# Mutating an antibody Fv against a Thiothrix DUF3558 domain-containing protein

Target sequence (its residues carry no prefix): MKKYNKIFATVFFLTLLPLSACGKGATEPQAEKASEIKPVDVCNLLTQVEVDSLFGKSVGAGKPDSAVPHVQGCIWPATGIPSFILQVLPAPASVHSSIDPGESYQVIDLEGLGDQAAVAIQQANPQYGTATGVAILGLAKGDYMVTLSPVRLDIQESSPQFELLKKLANNAVQKL

Starting Fv (heavy chain H: and light chain L:, each numbered sequentially): VH: EVQLVQSGPELKKPGASVKVSCKASGYNFKWGRMNWVRQAPGQGLEWMGWINTLDHDPTYADDFKGRFVFSLDTSVSTAYLQISSLKAEDTAVYYCEREGKRYNWGQGTLVTVSS VL: DIQVTQSPSSLSASVGDRVTITCITSTDIYSNLNWYQQKPGKVPKLLISGASSLQPGVPSRFSGSGSGTDFTLTISSLQPEDVATYYCLQKYSLPKTFGQGTKVEIK

Modelled complex:
């Protein structure tokens, strides 16, 4: 079983999340284990000036995007169709593998950012009506990974907006 | 391990609506595309379209434009297929299928439309 | 839309026989074709992607070949567990299009 705390037996009936052991006798492995992540105010990992700079205009505060304790994010703008999504996740063994959406994308490792970083670039396919562009930037440092997804911002790998995106990823992960 | 678990079978009358869910686990749901595939009883497979889980943008094959709506709730890693104004010919098994490294399939949801 | 014609619609063969199923597309799709297996009462399973790339865990008796408009799935030595309906899918352009299926049975 996966595990999380101590306490007397009532915790067992309430179902928790961890491992440990206790007096004498508990269990669990295998799972691999993803460390539990403390609650994070994801929308405050970037300042409003930083977000507005990415959009090239004022977009107001973001909206938290998390219904479960282990997935934490923020979406901008707060209303309407999402254009930019920031998430905080446990650091994976490989950022490259963890952000790879599949065969329509090329994933490129990025040097000099955090412990590991990579970017997934959508490949143009006229038969699918898609254009080349940055889809997901992932950056891991310590126990955390941040992902920045400019889902409706047209950001090209060679653009100043991509350099800004990398700077924002670093600024966000440093606050964790 | 990647899993797609679909909601249970539905029995509906003509004119009703149904919403089929496809809950994903074992990967970051926001990445890739989710396909929907229909199989009427005794028939072959038919691609209905897909939804891009990054930007929530659906694409429908022509026969499925109108009464069929793909949507997502990324907070619970779930894709949805909603069918409105159900007709008897909508009776089928509906599959979700993930575009990804291994092309995972849900177990299918039988929707039966009968008066 | 790209039309995909699969043949034969059904076949019956003995254990150990070599089985060949073909798909022909109405336009050049290069190598953008997948093969799926659907055993009775089960969900479809991808066997081969990109015309010829065998998926992990699929027995080596399965192989795919072809490019352009003509594609073949081959089972080199049919086994009892290969009883299924096989489908090809073109994934070159939207809408994606399945072949009609080939039902394989044991004599």
């Amino acid at each position: 079983m996966k595990k999380y705390n101590k306490i007397f037996a009532t915790v067992f009936f309430l179902t928790l999340l961890p491992l440990s052991a206790c007096g004498k006798g508990a269990t669990e492995p295998q799972a691999e284990k993803a460390s539990e992540i403390k609650p994070v105010d994801v929308c405050n990992l970037l300042t409003q000036v930083e977000v507005d700079s990415l959009f090239g205009k004022s977009v107001g505060a973001g909206k938290p995007d998390s219904a479960v304790p282990h997935v934490q994010g923020c979406i901008w703008p707060a209303t309407g169709i999402p254009s930019f999504i920031l998430q905080v996740l446990p650091a994976p063994a490989s950022v490259h593998s963890s952000i790879d959406p599949g065969e329509s994308y090329q994933v490129i490792d990025l040097e000099g950012l955090g412990d590991q970083a990579a970017v997934a670039i959508q490949q143009a396919n006229p038969q699918y009506g898609t254009a080349t562009g940055v889809a997901i930037l992932g950056l891991a440092k310590g126990d955390y990974m941040v992902t920045l997804s400019p889902v409706r911002l047209d950001i090209q790998e060679s653009s100043p907006q991509f350099e800004l995106l990398k700077k924002l990823a670093n600024n966000a992960v440093q606050k964790l | 391990e990647v899993q797609l678990v679909q909601s249970g079978p539905e029995l509906k009358k003509p004119g009703a609506s149904v919403k089929v869910s496809c809950k994903a686990s074992g990967y970051n749901f926001k990445w890739g595309r989710m396909n929907w595939v229909r199989q009427a009883p005794g028939q072959g497979l038919e691609w209905m379209g897909w939804i891009n889980t990054l930007d929530h943008d659906p694409t429908y094959a022509d026969d499925f434009k109108g009464r069929f709506v793909f949507s997502l709730d990324t907070s619970v890693s779930t894709a949805y297929l909603q069918i409105s104004s159900l007709k008897a010919e909508d009776t089928a098994v509906y599959y979700c299928e993930r575009e990804g490294k291994r092309y995972n399939w849900g177990q299918g949801t039988l929707v039966t439309v009968s008066s | 839309d790209i039309q995909v014609t699969q043949s034969p619609s059904s076949l019956s063969a003995s254990v150990g026989d070599r089985v060949t199923i073909t798909c022909i597309t109405s336009t050049d799709i290069y190598s953008n074709l997948n093969w799926y297996q659907q055993k009775p009462g089960k969900v479809p399973k991808l066997l081969i992607s990109g015309a010829s790339s065998l998926q992990p865990g699929v027995p080596s008796r399965f192989s795919g070949s072809g490019s352009g408009t003509d594609f073949t799935l081959t089972i080199s030595s049919l086994q009892p567990e290969d009883v299924a309906t096989y489908y090809c899918l073109q994934k070159y352009s939207l809408p994606k299009t399945f072949g009609q299926g080939t039902k394989v049975e044991i004599k």

All structures and binding outcomes here are computed predictions, not measurements.

## H:W31F, H:T53G and H:D55S

This mutant is predicted to bind far more strongly than the starting Fv and becomes the parent. In CDR-H1, H:W31 lies against S98, I99, P101, I136 and T147, and the smaller phenylalanine keeps I99, I136 and T147. In CDR-H2, position 53 has no consistent target contact before or after, while H:S55 still grazes V151 but loses the aspartate's light contact with R152.

Elsewhere, H:L54 gains packing against S149, and H:E99 no longer sits close to the like-charged E103. A better ring fit and less repulsion could both help, but no single mutation can take the credit.

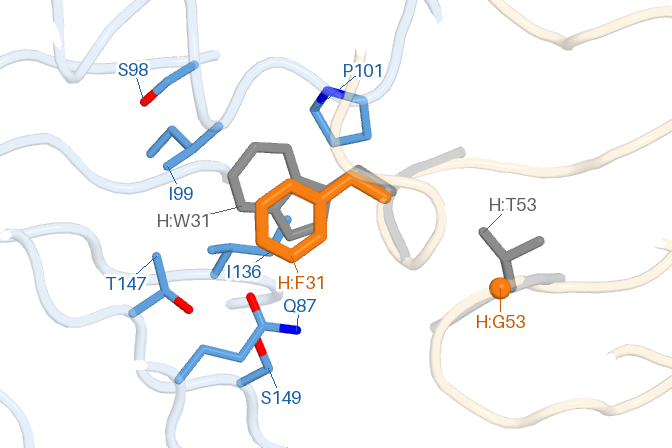
H:W31F and H:T53G with target residues including I99, I136 and T147, showing old side chains in gray, new ones in orange and the target in blue. Only one of the repeated predictions is pictured each time, with dashes for its possible hydrogen bonds; the text follows the consensus of the predictions, so the two can differ.

## H:F31V

Predicted affinity drops sharply, and the complex cannot be placed reliably. Valine is still hydrophobic, but it is probably too short to span I99, I136 and T147 as the ring does.

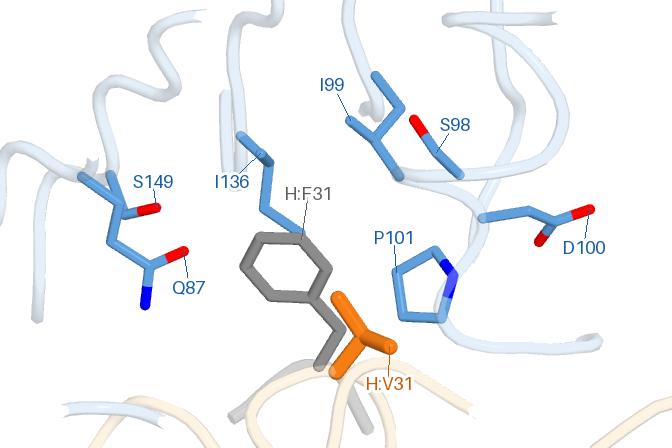
H:F31V laid onto the parent's pose, near I99, P101 and I136.

## H:W50L, H:L54V and L:S93A

The mutant scores far below the parent, with no dependable binding mode. In the parent, H:W50 and H:L54 of CDR-H2 rest against Y128 and S149 respectively, and L:S93 of CDR-L3 meets Q127. Every replacement is smaller, so lost packing is a plausible cause.

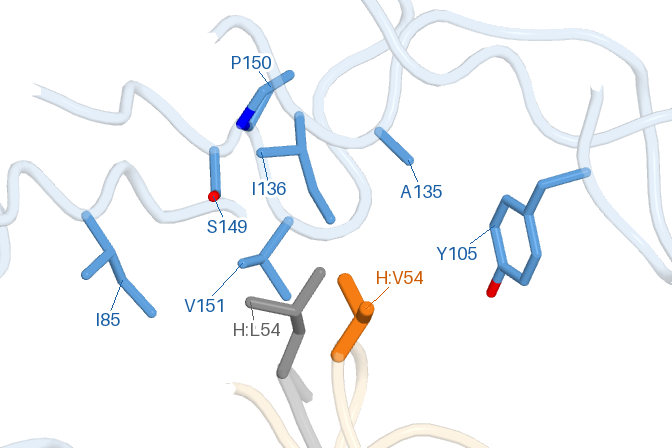
H:L54V on the parent's pose, with I136, S149 and V151.

## H:R33F, H:E99F and L:L94A

Together these are predicted to weaken binding greatly, leaving the pose uncertain. The parent's H:R33 brushes S104, Y105, Q122 and T130, H:E99 hydrogen-bonds to S104, and L:L94 leans on Y128. Phenylalanines cannot hydrogen-bond to that polar patch in the same way, and alanine offers Y128 little surface. Either change could be costly.

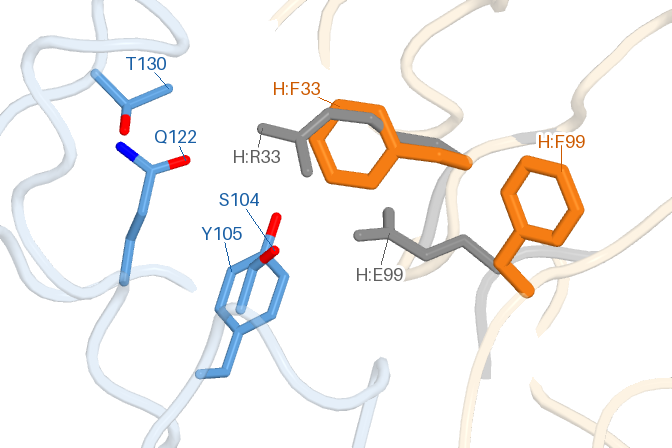
H:R33F and H:E99F on the parent's pose, with S104, Y105, Q122 and T130.

## H:D57E, H:R98Y and H:Y103F

Modelled affinity falls steeply, and no reliable pose emerges. In the parent, H:D57 of CDR-H2 forms a salt bridge with R152. In CDR-H3, H:R98 just reaches D100, and H:Y103 both packs against E103 and hydrogen-bonds to it. The mutations lengthen the salt-bridging acid and strip a positive charge and a hydroxyl from beside an acidic loop, any of which might matter.

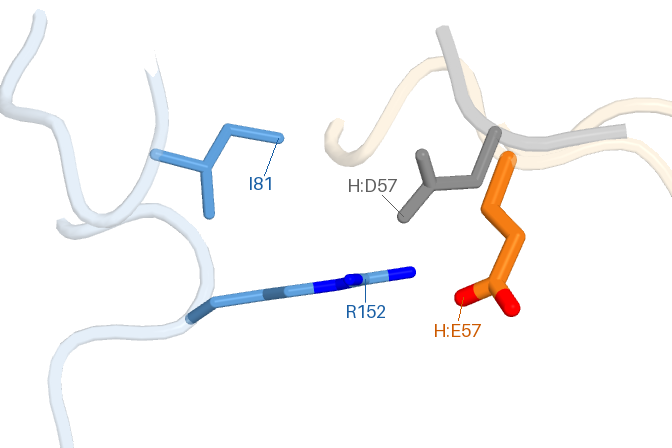
H:D57E on the parent's pose, with I81 and R152.

## H:D57E, L:S93W and L:L94Y

This combination also scores well below the parent and has no trustworthy pose. Large aromatics may crowd Q127 and Y128, where serine and leucine fit. H:D57E is shared with the previous mutant, so a disturbed R152 salt bridge is another suspect, though that mutation is never tested alone.

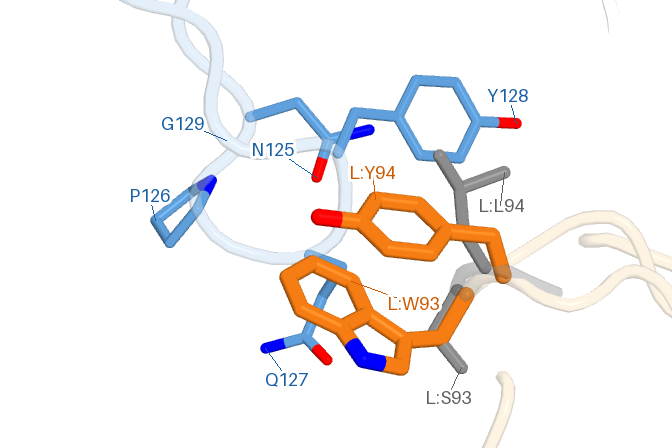
L:S93W and L:L94Y on the parent's pose, beside Q127 and Y128.

## L:Y92W

The swap is predicted to weaken binding substantially. Both rings pack against Q127, so the contacts do not explain the loss. Keeping a contact is evidently no guarantee of keeping predicted affinity.

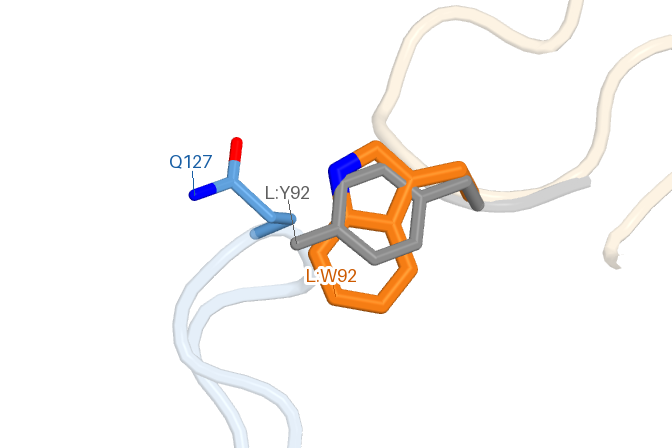
L:Y92W beside Q127, with the parent laid onto the mutant's pose.

## H:Y27L, H:L54M and H:S55T

Predicted affinity decreases by a wide margin, and the binding mode is unresolved. In the parent, H:Y27 has no regular target contact, though it may support CDR-H1. H:L54 sits against S149, and H:S55 skims V151. Flexible methionine or branched threonine might fit this strand less well, but the effects cannot be separated.

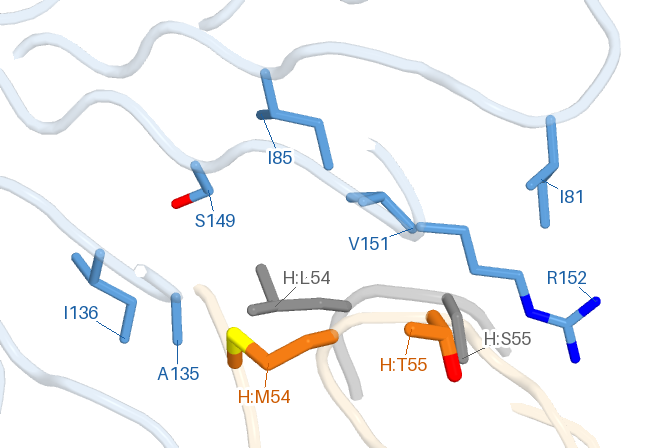
H:L54M and H:S55T on the parent's pose, near S149, V151 and R152.

## H:N28Q, H:G32T and L:Y92H

Here the Fv scores far below the parent, and its placement is doubtful. The parent's H:N28 hydrogen-bonds to Q87, H:G32 lightly touches P101, and L:Y92 covers Q127. A longer amide could miss its partner, threonine could strain a loop built around glycine, and histidine offers a smaller ring.

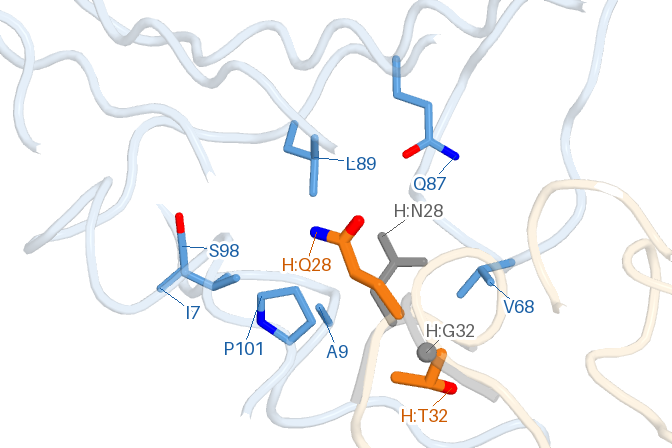
H:N28Q and H:G32T, with V68, Q87 and P101 among the target residues.

## H:F31Y

Adding this hydroxyl is predicted to weaken binding severely, and no convincing pose remains. The ring's site among I99, I136 and T147 is largely nonpolar, so the hydroxyl may clash or be buried without a partner. Since the starting tryptophan does fit here, shape and polarity seem to matter more than bulk alone.

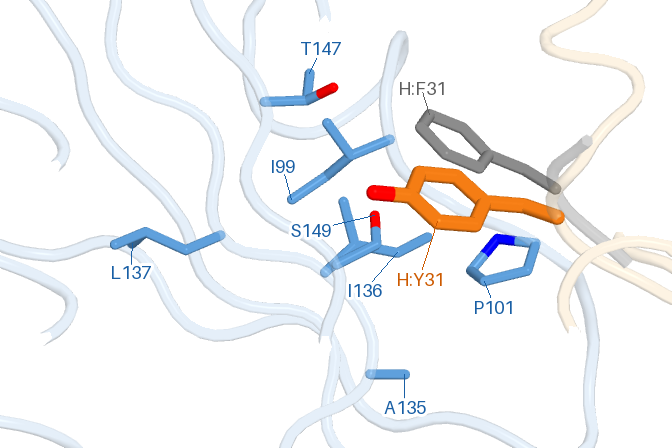
H:F31Y on the parent's pose, among I99, I136 and T147.

## H:G32W, H:G100S and L:S93M

Computed affinity is much lower, again without a reliable pose. The parent's H:G32 grazes P101, H:G100 grazes P101 and G102, and L:S93 contacts Q127. All the replacements add volume, possibly where the target's loops leave no room.

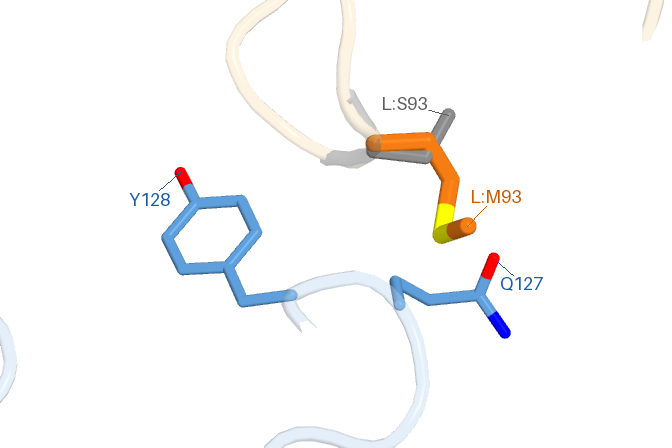
L:S93M on the parent's pose, next to Q127 and Y128.

## H:R102Q

Predicted affinity increases, and this mutant becomes the parent. Neither side chain at this CDR-H3 position makes a lasting target contact, so any effect is probably indirect, perhaps through loop conformation or charge.

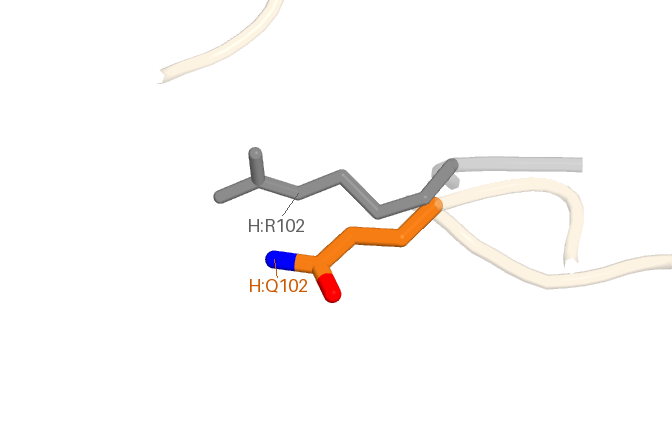
H:R102Q, with no target residue close enough to draw.

## H:F31P, H:S55N and H:Y103D

The mutant scores far below the new parent and cannot be positioned with confidence. Proline removes the ring that meets I99, I136 and T147, while aspartate replaces the H:Y103 hydrogen bond and packing with a likely repulsion from E103. H:S55N alters only a marginal contact with V151, but its share is unknown.

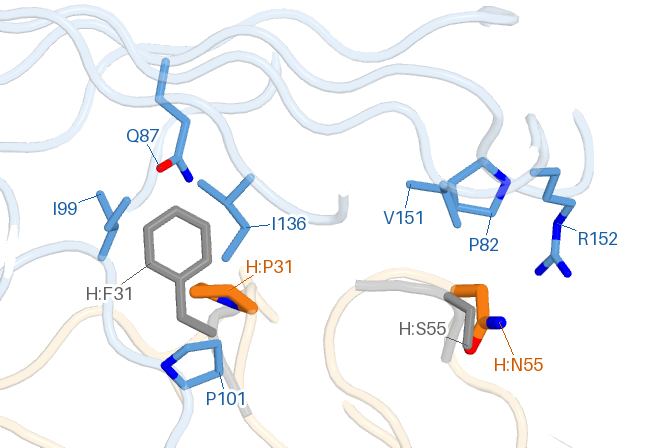
H:F31P and H:S55N on the parent's pose, with I99, I136 and V151.

## H:N52D

This CDR-H2 mutation is predicted to strengthen binding and is kept. Asparagine and aspartate are similar in shape and both only brush Y105, so the contacts leave the gain unexplained.

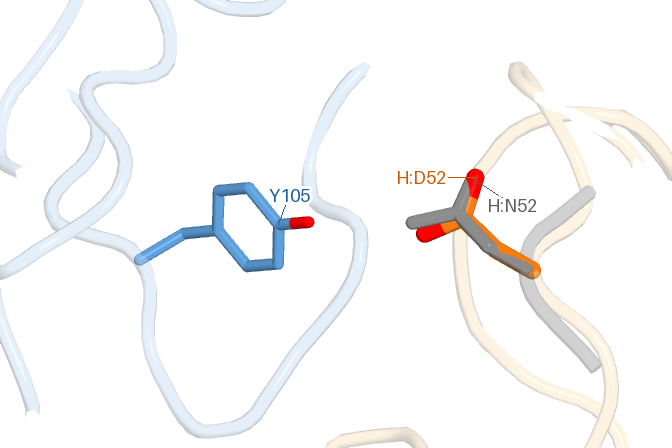
H:N52D beside Y105.

## The final design and what the target wants

The best design carries H:W31F, H:N52D, H:T53G, H:D55S and H:R102Q. It scores far above the starting Fv, with a confidently predicted interface.

Final Fv: VH: EVQLVQSGPELKKPGASVKVSCKASGYNFKFGRMNWVRQAPGQGLEWMGWIDGLSHDPTYADDFKGRFVFSLDTSVSTAYLQISSLKAEDTAVYYCEREGKQYNWGQGTLVTVSS VL: DIQVTQSPSSLSASVGDRVTITCITSTDIYSNLNWYQQKPGKVPKLLISGASSLQPGVPSRFSGSGSGTDFTLTISSLQPEDVATYYCLQKYSLPKTFGQGTKVEIK

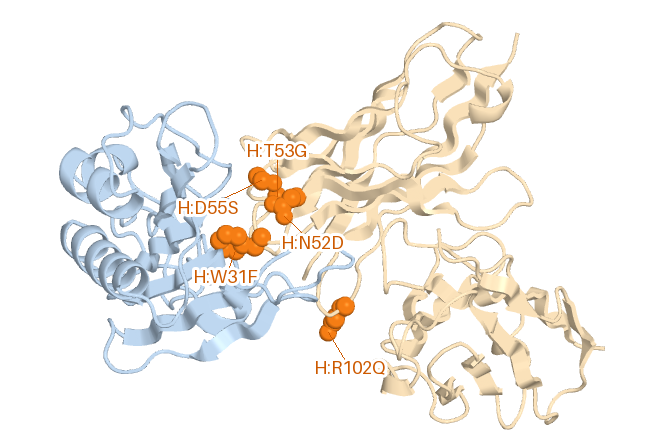
The final complex, with the target in pale blue, the binder in pale orange and the mutated side chains as orange spheres.

The predictions favor a nonpolar ring at H:31, which in the final model meets I99, P101, I136 and T147. Phenylalanine suits it, while valine and tyrosine each do much worse. H:L54 extends this packing to I136 and S149. The target's Q127 and Y128 loop is held by H:W50, L:Y92, L:S93 and L:L94, and tyrosine is preferred over tryptophan at L:92.

Around these patches, the models favor matched charges: H:K30 with D65, H:D57 with R152, H:K101 with D100, and L:K91 with E103. Hydrogen bonds join H:N28 to Q87, H:Y103 to E103, and the L:K91 backbone to Y128. Framework residues H:S75 and H:S77 also bond to the V68 backbone.

The isolated predicted gains come from the margins, with glutamine at H:102 and aspartate at H:52. On weaker evidence from combined mutations, the predictions argue against shrinking the packing residues, enlarging H:G32, H:G100 or L:S93, and placing an acid next to E103.